# Reading a Minibinder's Interface with Adenylate Kinase

The surface this binder covers on adenylate kinase spans helices, strands and loops, mixing hydrophobic side chains, exposed backbone and charged groups, many of them arginines. The binder is a three-helix miniprotein of 69 residues.

Target sequence: MRLVFLGPPGAGKGTQAAKLANYLGVPRISTGDILRRNVSEGTELGKKAKGFMDAGTLVPDDLVIAMTETRIRESDAKRGFILDGFPRTIAQANALASLTPLDAVVTLFMEHEELIKRSTGRRVCPKCEALYHVLTNPPRKPDVCDRCGSRLIVREDDREDVVRTRIDTYEERTAPLIKYYRDRGLLREVYAGGLIDEVFLRVLDALRV

Starting binder: QFPGREFFNFLMSYANSMFANARRTGELNEEDVQELLDYADEGDGEDMSERDYLEFWRYMYRKTREFYQ

Folding the sequences together gives this model.
């Protein structure tokens, strides 16, 4: 199967894409990691991309598209793949359509308030930097670091107003992409609330026709 | 998965260059900031640890605020 995964911050997109990739025996292809690999390995595309990055500018879409094309044609991806982080725009979706057919586009969704609660549940130890989450990785004693006993804190970047802005930005940017794939009969909408394994079962069900 | 900090170091290097360019030009492009944050979101828990992800987010947030202050 040849799949694309979409989802807002905090919905667990990467976890679900990785679980599905393992289940199907296909690679999860992350756009950021493809870019990193090409740059670090010094490929022809990586050398071009490094020039833009060193200048502090975005890598042009043409380079990202070319790296993606090369990656999906590798031997481990010939039977299928899961793209994570590409496409993000209509122009990228059109480029992808010219490179490969897709079987489905999975989009994870969750209510804004649920996403906010998940994202604002993070805690960090100010002394030893240990990380916790009140719902998914809680400390043994509430607000107490398991490693050193210091009182846990909420980081400024986990504030509700920051998280809301990020979720809103994602939805504004992704709405055209959702319509694009829905109009083509490829979209599969999956509720992302609950346990990781429960969400995974919903992903599997959505992909069965 | 991530046998060290390779992906995190890659993103930090890219972000450093972006903010250096913004200081030189006097303009910080929101699309550029969002692109790096999107790369970090892709890698959270898969290409870098959750700790490194949050450290990258904190860096991006702080540098963006500094530019506008």
């Amino acid at each position: 199967m040849r799949l694309v995964f979409l989802g807002p911050p905090g919905a667990g997109k990467g976890t679900q894409a990785a679980k599905l990739a393992n289940y199907l025996g296909v690679p999860r292809i992350s756009t950021g990691d493809i870019l990193r690999r090409n740059v670090s390995e010094g490929t022809e595309l990586g050398k071009k991309a490094k020039g833009f990055m060193d200048a502090g500018t975005l890598v042009p879409d043409d380079l990202v598209i070319a790296m993606t094309e090369t990656r999906i044609r590798e031997s481990d991806a010939k039977r299928g793949f899961i793209l994570d982080g590409f496409p993000r725009t209509i122009a990228q979706a059109n480029a992808l359509a010219s490179l490969t057919p897709l079987d489905a586009v999975v989009t994870l969704f969750m209510e804004h308030e649920e996403l906010i609660k998940r994202s604002t549940g993070r805690r960090v130890c100010p002394k030893c930097e240990a990380l916790y989450h009140v719902l998914t990785n809680p400390p043994r004693k509430p607000d107490v670091c398991d490693r050193c006993g210091s009182r846990l804190i909420v980081r400024e970047d986990d504030r509700e107003d920051v998280v809301r802005t990020r979720i809103d930005t994602y939805e504004e940017r992704t709405a055209p992409l959702i319509k694009y794939y829905r109009d083509r009969g490829l979209l599969r909408e999956v509720y992302a609330g609950g346990l990781i394994d429960e969400v995974f079962l919903r992903v599997l069900d959505a992909l069965r026709v | 998965q991530f046998p060290g900090r390779e992906f995190f170091n890659f993103l930090m290097s890219y972000a450093n260059s972006m903010f250096a360019n913004a200081r030189r030009t006097g303009e910080l492009n929101e699309e550029d900031v969002q692109e790096l944050l999107d790369y970090a979101d892709e890698g959270d828990g898969e290409d870098m640890s959750e700790r490194d992800y949050l450290e990258f987010w904190r860096y991006m947030y702080r540098k963006t605020r500094e530019f506008y202050q």

Every structure and verdict here comes from computation, with nothing measured. Each design changes the running best, which at first is the starting binder.

## 1. F7Y

Q: Binder F7, in helix 1, rests against target G32, D33 and R36. Would you label F7Y a gain, a loss or neutral for predicted binding?

A: A large loss. The variant cannot be placed reliably on the target. Tyrosine adds only a hydroxyl, so the site probably lacks room or a partner for it.

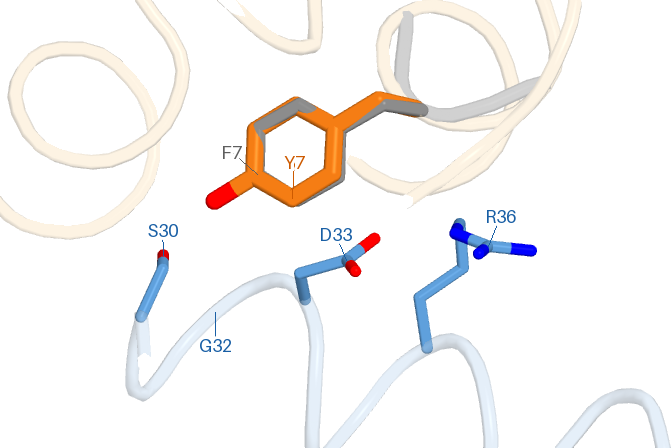
F7Y overlaid on the earlier pose, with the old side chain gray, the new one orange, and target S30, G32, D33 and R36 blue. Dashes in these pictures mark polar contacts in a single prediction; the discussion ignores those that don't recur across predictions.

## 2. L54E

Q: Binder L54, in helix 3, leans on target R122. Can anyone tell me whether L54E is expected to keep, gain or lose binding?

A: Likely to lose it, heavily, and no dependable complex emerges. Glutamate might seem a natural partner for arginine, but leucine may suit the hydrocarbon part of that side chain, where burying a charge is costly.

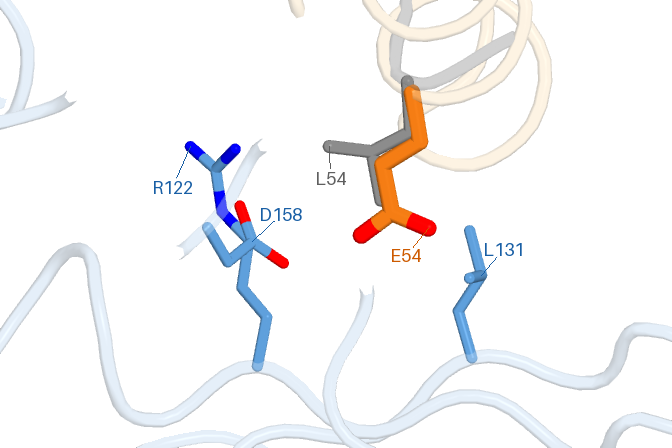
L54E overlaid on the earlier pose, near target R122, L131 and D158.

## 3. Y14W

Q: Consider Y14W. Binder Y14, in helix 1, touches target M53 and T57 and hydrogen-bonds to the backbone of T57 and V59. Does the change raise, lower or preserve predicted binding?

A: It lowers it sharply, leaving the binder's placement uncertain. Tryptophan is bulkier and has no hydroxyl, so it probably cannot reproduce those bonds.

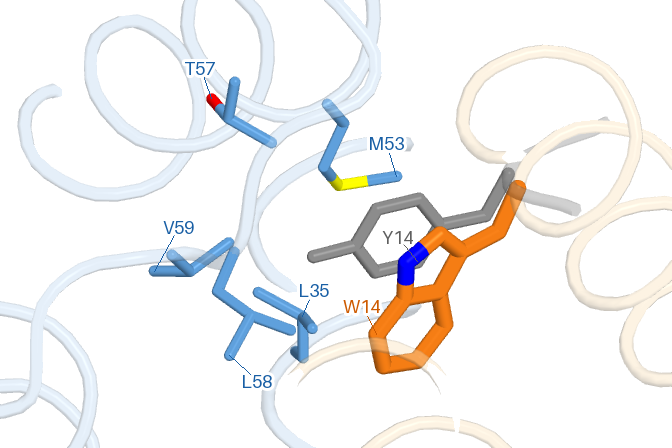
Y14W overlaid on the earlier pose, near target M53, T57 and V59.

## 4. E42S

Q: Binder E42, in helix 2, hydrogen-bonds to target S30, to the backbone of T31 and G32, and through its own backbone to R28. It also touches target D84 and G85 and forms a salt bridge with R88. Is E42S a predicted gain, a loss or neutral?

A: A large loss, with no trustworthy arrangement to inspect. Serine is uncharged and probably too short to span this polar network.

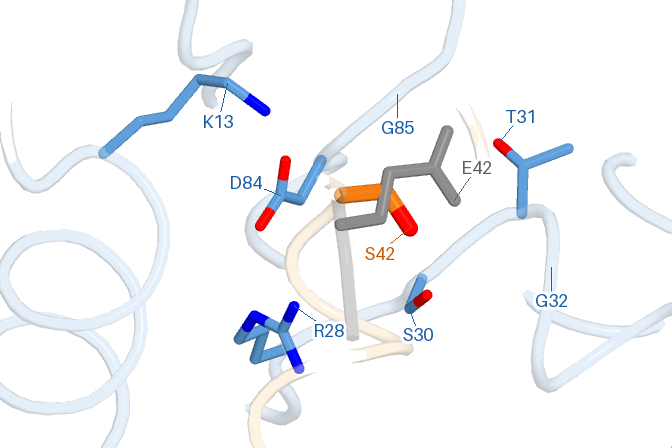
E42S overlaid on the earlier pose, near target R28, S30, T31 and G32.

## 5. N21Q and R58Y

Q: Binder N21, in helix 1, meets target G56, while binder R58, in helix 3, lies against the similarly charged target R155. Should we expect N21Q with R58Y to keep, gain or lose binding?

A: Likely to keep it, and neither change is carried forward. Binder Q21 only grazes target A55 and G56. Binder Y58 contacts target R155, D157 and D158, hydrogen-bonding to the last. The effects may cancel, or both may be small.

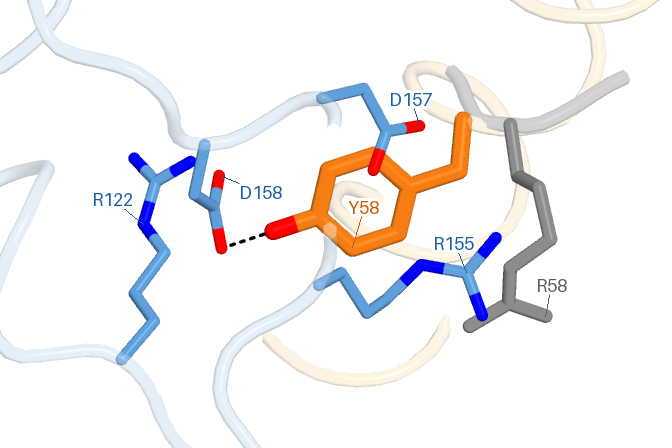
R58Y with target R122, R155, D157 and D158.

## 6. F10Y and Y53E

Q: Consider F10Y with Y53E. Binder F10, in helix 1, nestles among target L35, R36, V39 and M53, and binder Y53, in helix 3, hydrogen-bonds to target R166. Is predicted binding raised, lowered or preserved?

A: Greatly lowered, and the new contacts cannot be read with confidence. A hydroxyl may be unwelcome in that largely hydrophobic patch, but either change could be responsible.

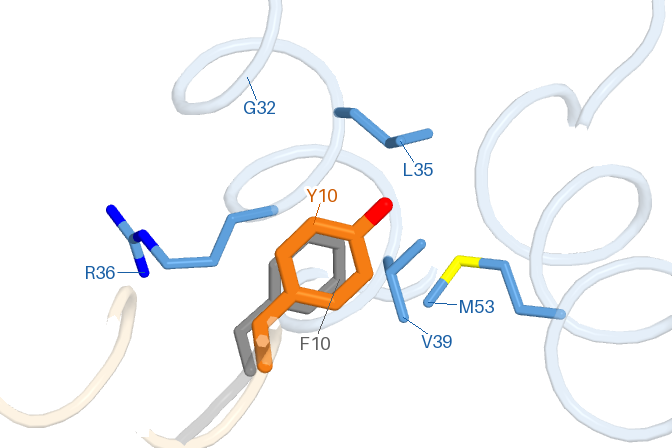
F10Y overlaid on the earlier pose, near target L35, R36, V39 and M53.

## 7. N21S and D38Y

Q: Binder N21 touches target G56, and binder D38, in helix 2, lies against target R88 in a salt bridge. How would you label N21S with D38Y: gain, loss or neutral?

A: Neutral in the prediction, so the running best stands. Binder S21 hydrogen-bonds to the backbone of target A55, and binder Y38 covers target G85 and R88. The new contacts may offset the salt bridges that binder positions 38 and 42 both lose with that arginine.

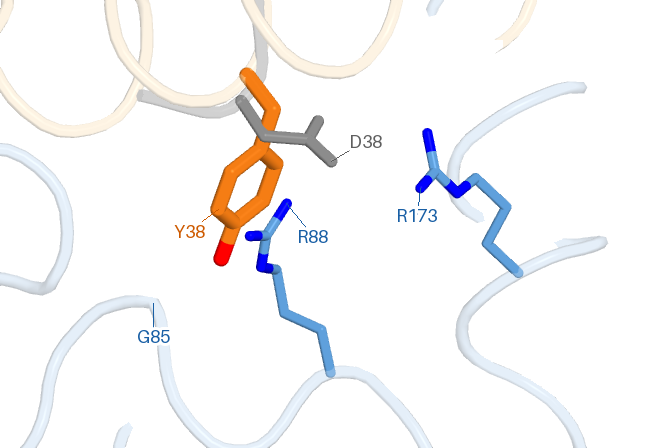
D38Y with target G85, R88 and R173.

## 8. E42G and L54V

Q: Binder E42 holds the network around target S30, and binder L54 touches target R122. Would you expect E42G with L54V to keep, gain or lose binding?

A: Likely to lose a great deal, with no reliable placement. Glycine removes the glutamate side chain altogether, which could suffice given design 4. Valine's share is unknown.

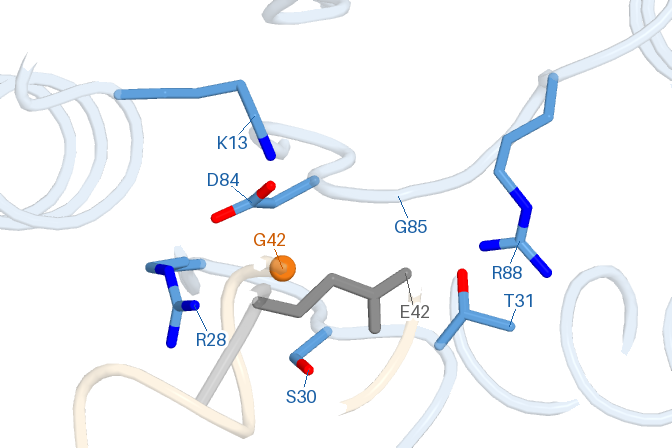
E42G overlaid on the earlier pose, near target S30, T31 and R88.

## 9. E42R

Q: Consider E42R, at the binder position that pairs with target R88 and bonds to the backbone of T31 and G32. Does it raise, lower or preserve predicted binding?

A: It lowers it severely, and the complex is left in doubt. Arginine probably cannot accept the same hydrogen bonds, and would bring positive charge toward target K13 and R88.

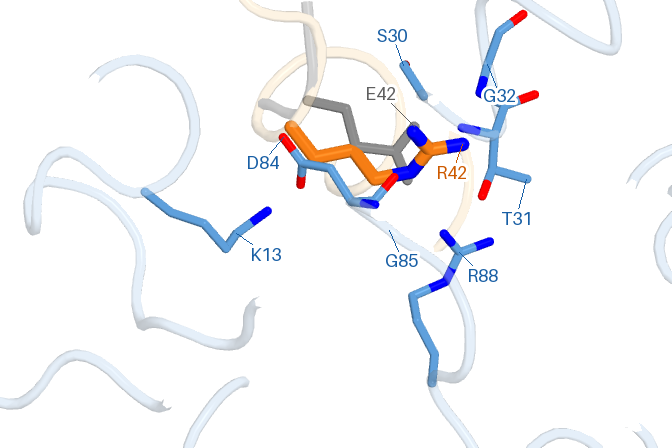
E42R overlaid on the earlier pose, near target K13, S30, D84 and R88.

## 10. Y39S

Q: Binder Y39, in helix 2, lies across target T31, G32 and L35. Which label fits Y39S: gain, loss or neutral?

A: A large predicted loss. Binder S39 merely brushes target G32 and R88, and binder E42 loses its bond to the backbone of target T31. The ring seems both to fill space and to steady the neighboring network.

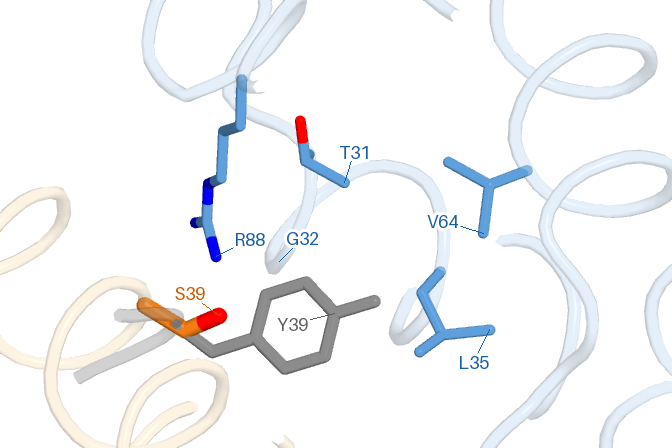
Y39S with target T31, G32, L35 and R88.

## 11. S17K

Q: Binder S17, in helix 1, sits against target D54. Who can tell me whether S17K is expected to keep, gain or lose binding?

A: Likely to keep it, and the change is not retained. Binder K17 forms a salt bridge with target D54 but also approaches target K50, whose repulsion may cancel the benefit.

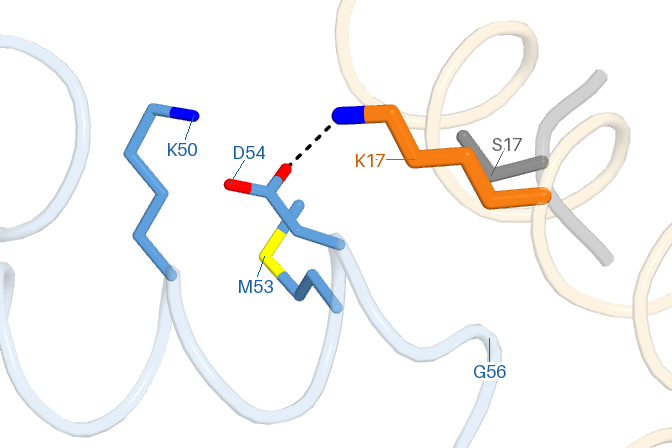
S17K with target K50, M53, D54 and G56.

## 12. E6S and D38E

Q: Consider E6S with D38E. Binder E6, in helix 1, forms a salt bridge with target R36, as binder D38 does with target R88. Is predicted binding raised, lowered or preserved?

A: Much lowered, with no convincing bound arrangement. Serine cannot keep the first bridge, and the longer glutamate may sit poorly at the second, but we cannot separate the two effects.

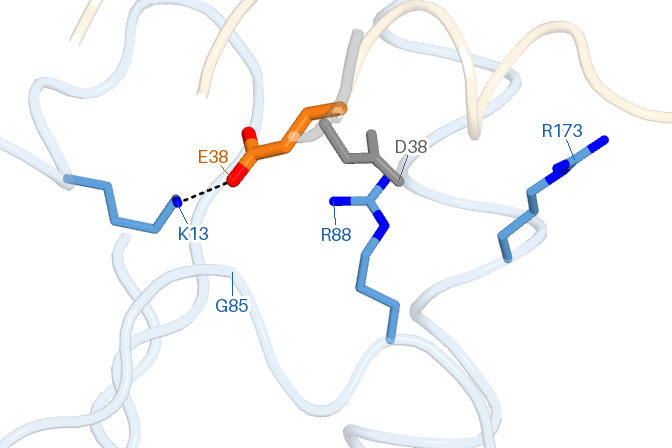
D38E with target K13, G85, R88 and R173.

## 13. E6Q and E42Q

Q: Binder E6 and E42 pair with target R36 and R88, respectively. Would you call E6Q with E42Q a gain, a loss or neutral?

A: A large predicted loss, and the binder's position is unresolved. Glutamine keeps roughly the shape of glutamate without its charge, suggesting that a carboxylate matters at one or both sites.

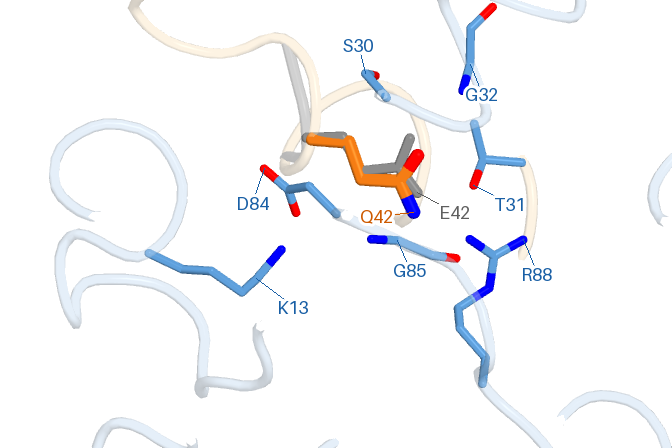
E42Q overlaid on the earlier pose, near target S30, T31, G32 and R88.

## 14. S17D and R58M

Q: Binder S17 touches target D54, and binder R58 touches target R155. Is S17D with R58M expected to keep, gain or lose binding?

A: Likely to lose it by a wide margin, with no dependable contacts to examine. Repulsion between the new aspartate and target D54 is plausible, though methionine may contribute.

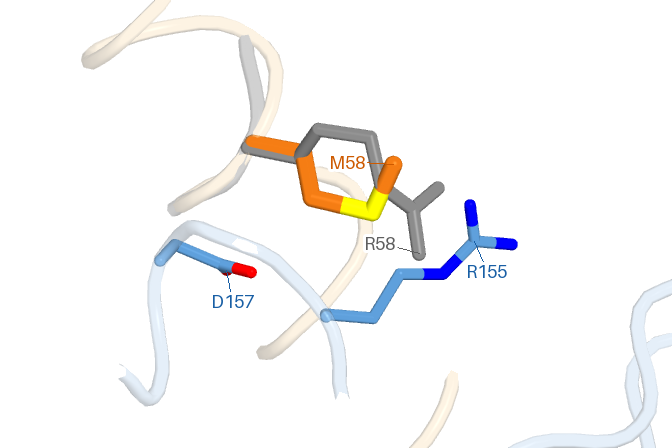
R58M overlaid on the earlier pose, near target R155 and D157.

## 15. E35I

Q: Consider E35I. Binder E35, in helix 2, rests on target L58 and forms a salt bridge with target R88. Does the change raise, lower or preserve predicted binding?

A: It raises it, and this design becomes the running best. Binder I35 keeps the contact with target L58 and gives up the bridge. A hydrophobic neighbor probably suits that leucine better than a carboxylate does.

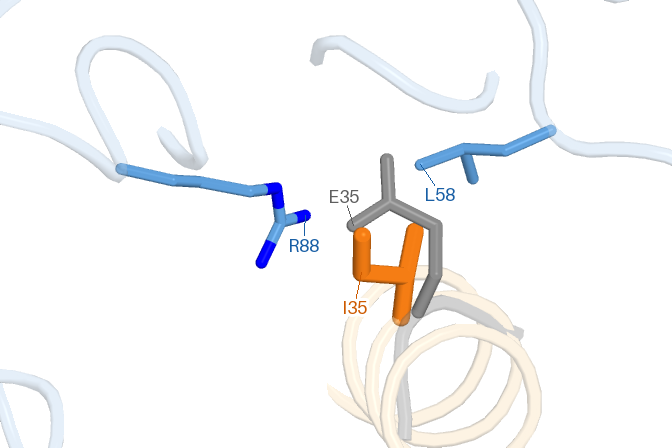
E35I with target L58 and R88.

## 16. D32L and D44G

Q: Binder D32, in helix 2, touches target L58, and binder D44, in the following loop, forms a salt bridge with target R122. Added to E35I, is D32L with D44G a gain, a loss or neutral?

A: A predicted gain, and both changes join the running best. Binder L32 settles against target T57 and L58, while binder G44 has no lasting contact. Binder I35 shifts from target L58 to R88, and binder E46 gains a salt bridge with target R28. Hydrophobic cover for the target's leucine may help, as may a more flexible loop, but neither change is tested alone.

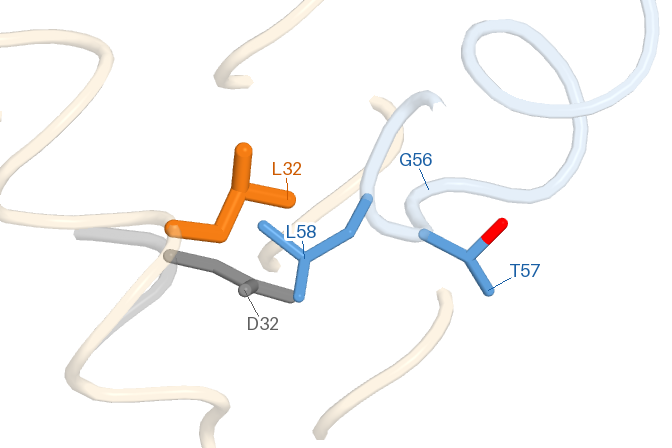
D32L with target G56, T57 and L58.

## 17. E6D and R24V

Q: In helix 1, binder E6 pairs with target R36, and binder R24 skims target A55. Do you expect E6D with R24V to keep, gain or lose binding?

A: Likely to keep it, so the running best stays. Binder D6 scarcely reaches target R36, and binder V24 makes no persistent contact. A close salt bridge seems dispensable here, although the retained negative charge may still help.

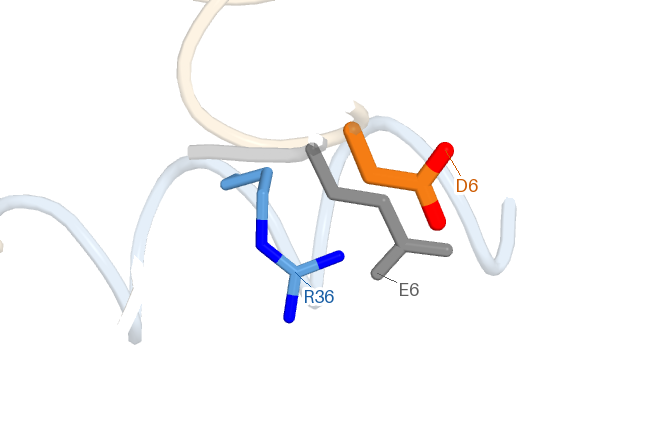
E6D with target R36.

## What this target wants

The overall best is design 16, carrying E35I, D32L and D44G. It ranks far above the start, and its interface is predicted with confidence.

Final binder: QFPGREFFNFLMSYANSMFANARRTGELNEELVQILLDYADEGGGEDMSERDYLEFWRYMYRKTREFYQ

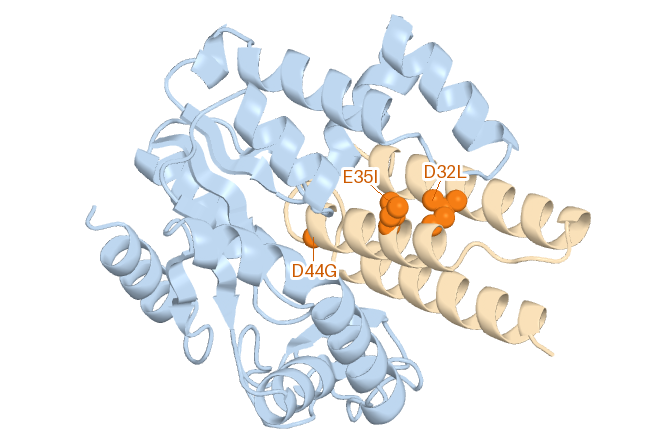
The final complex, with the target pale blue, the binder pale orange and side chains that differ from the start as orange spheres.

The predictions favor an aromatic core around target G32, L35, R36 and M53, supplied by binder F7, F10, Y14 and Y39. Fit appears strict: a hydroxyl at 7, tryptophan at 14 and serine at 39 each cost heavily, while the evidence at 10 comes only from a paired change. Beside this core they favor glutamate at binder 42, bonding to target S30 and the backbone of T31 and G32. Every design replacing it fares far worse.

Near target L58, the predictions favor hydrophobic side chains: isoleucine at binder 35, and leucine at 32 in company with glycine at 44. They also prefer leucine to glutamate at binder 54. Paired changes hint at keeping an acid at binder 6 and avoiding one at 17, while positions 21, 38 and 58 tolerate some substitutions. Avoid choosing a residue for its nearest opposite charge alone, since here a new salt bridge can leave predicted binding unchanged, and giving one up can accompany a gain.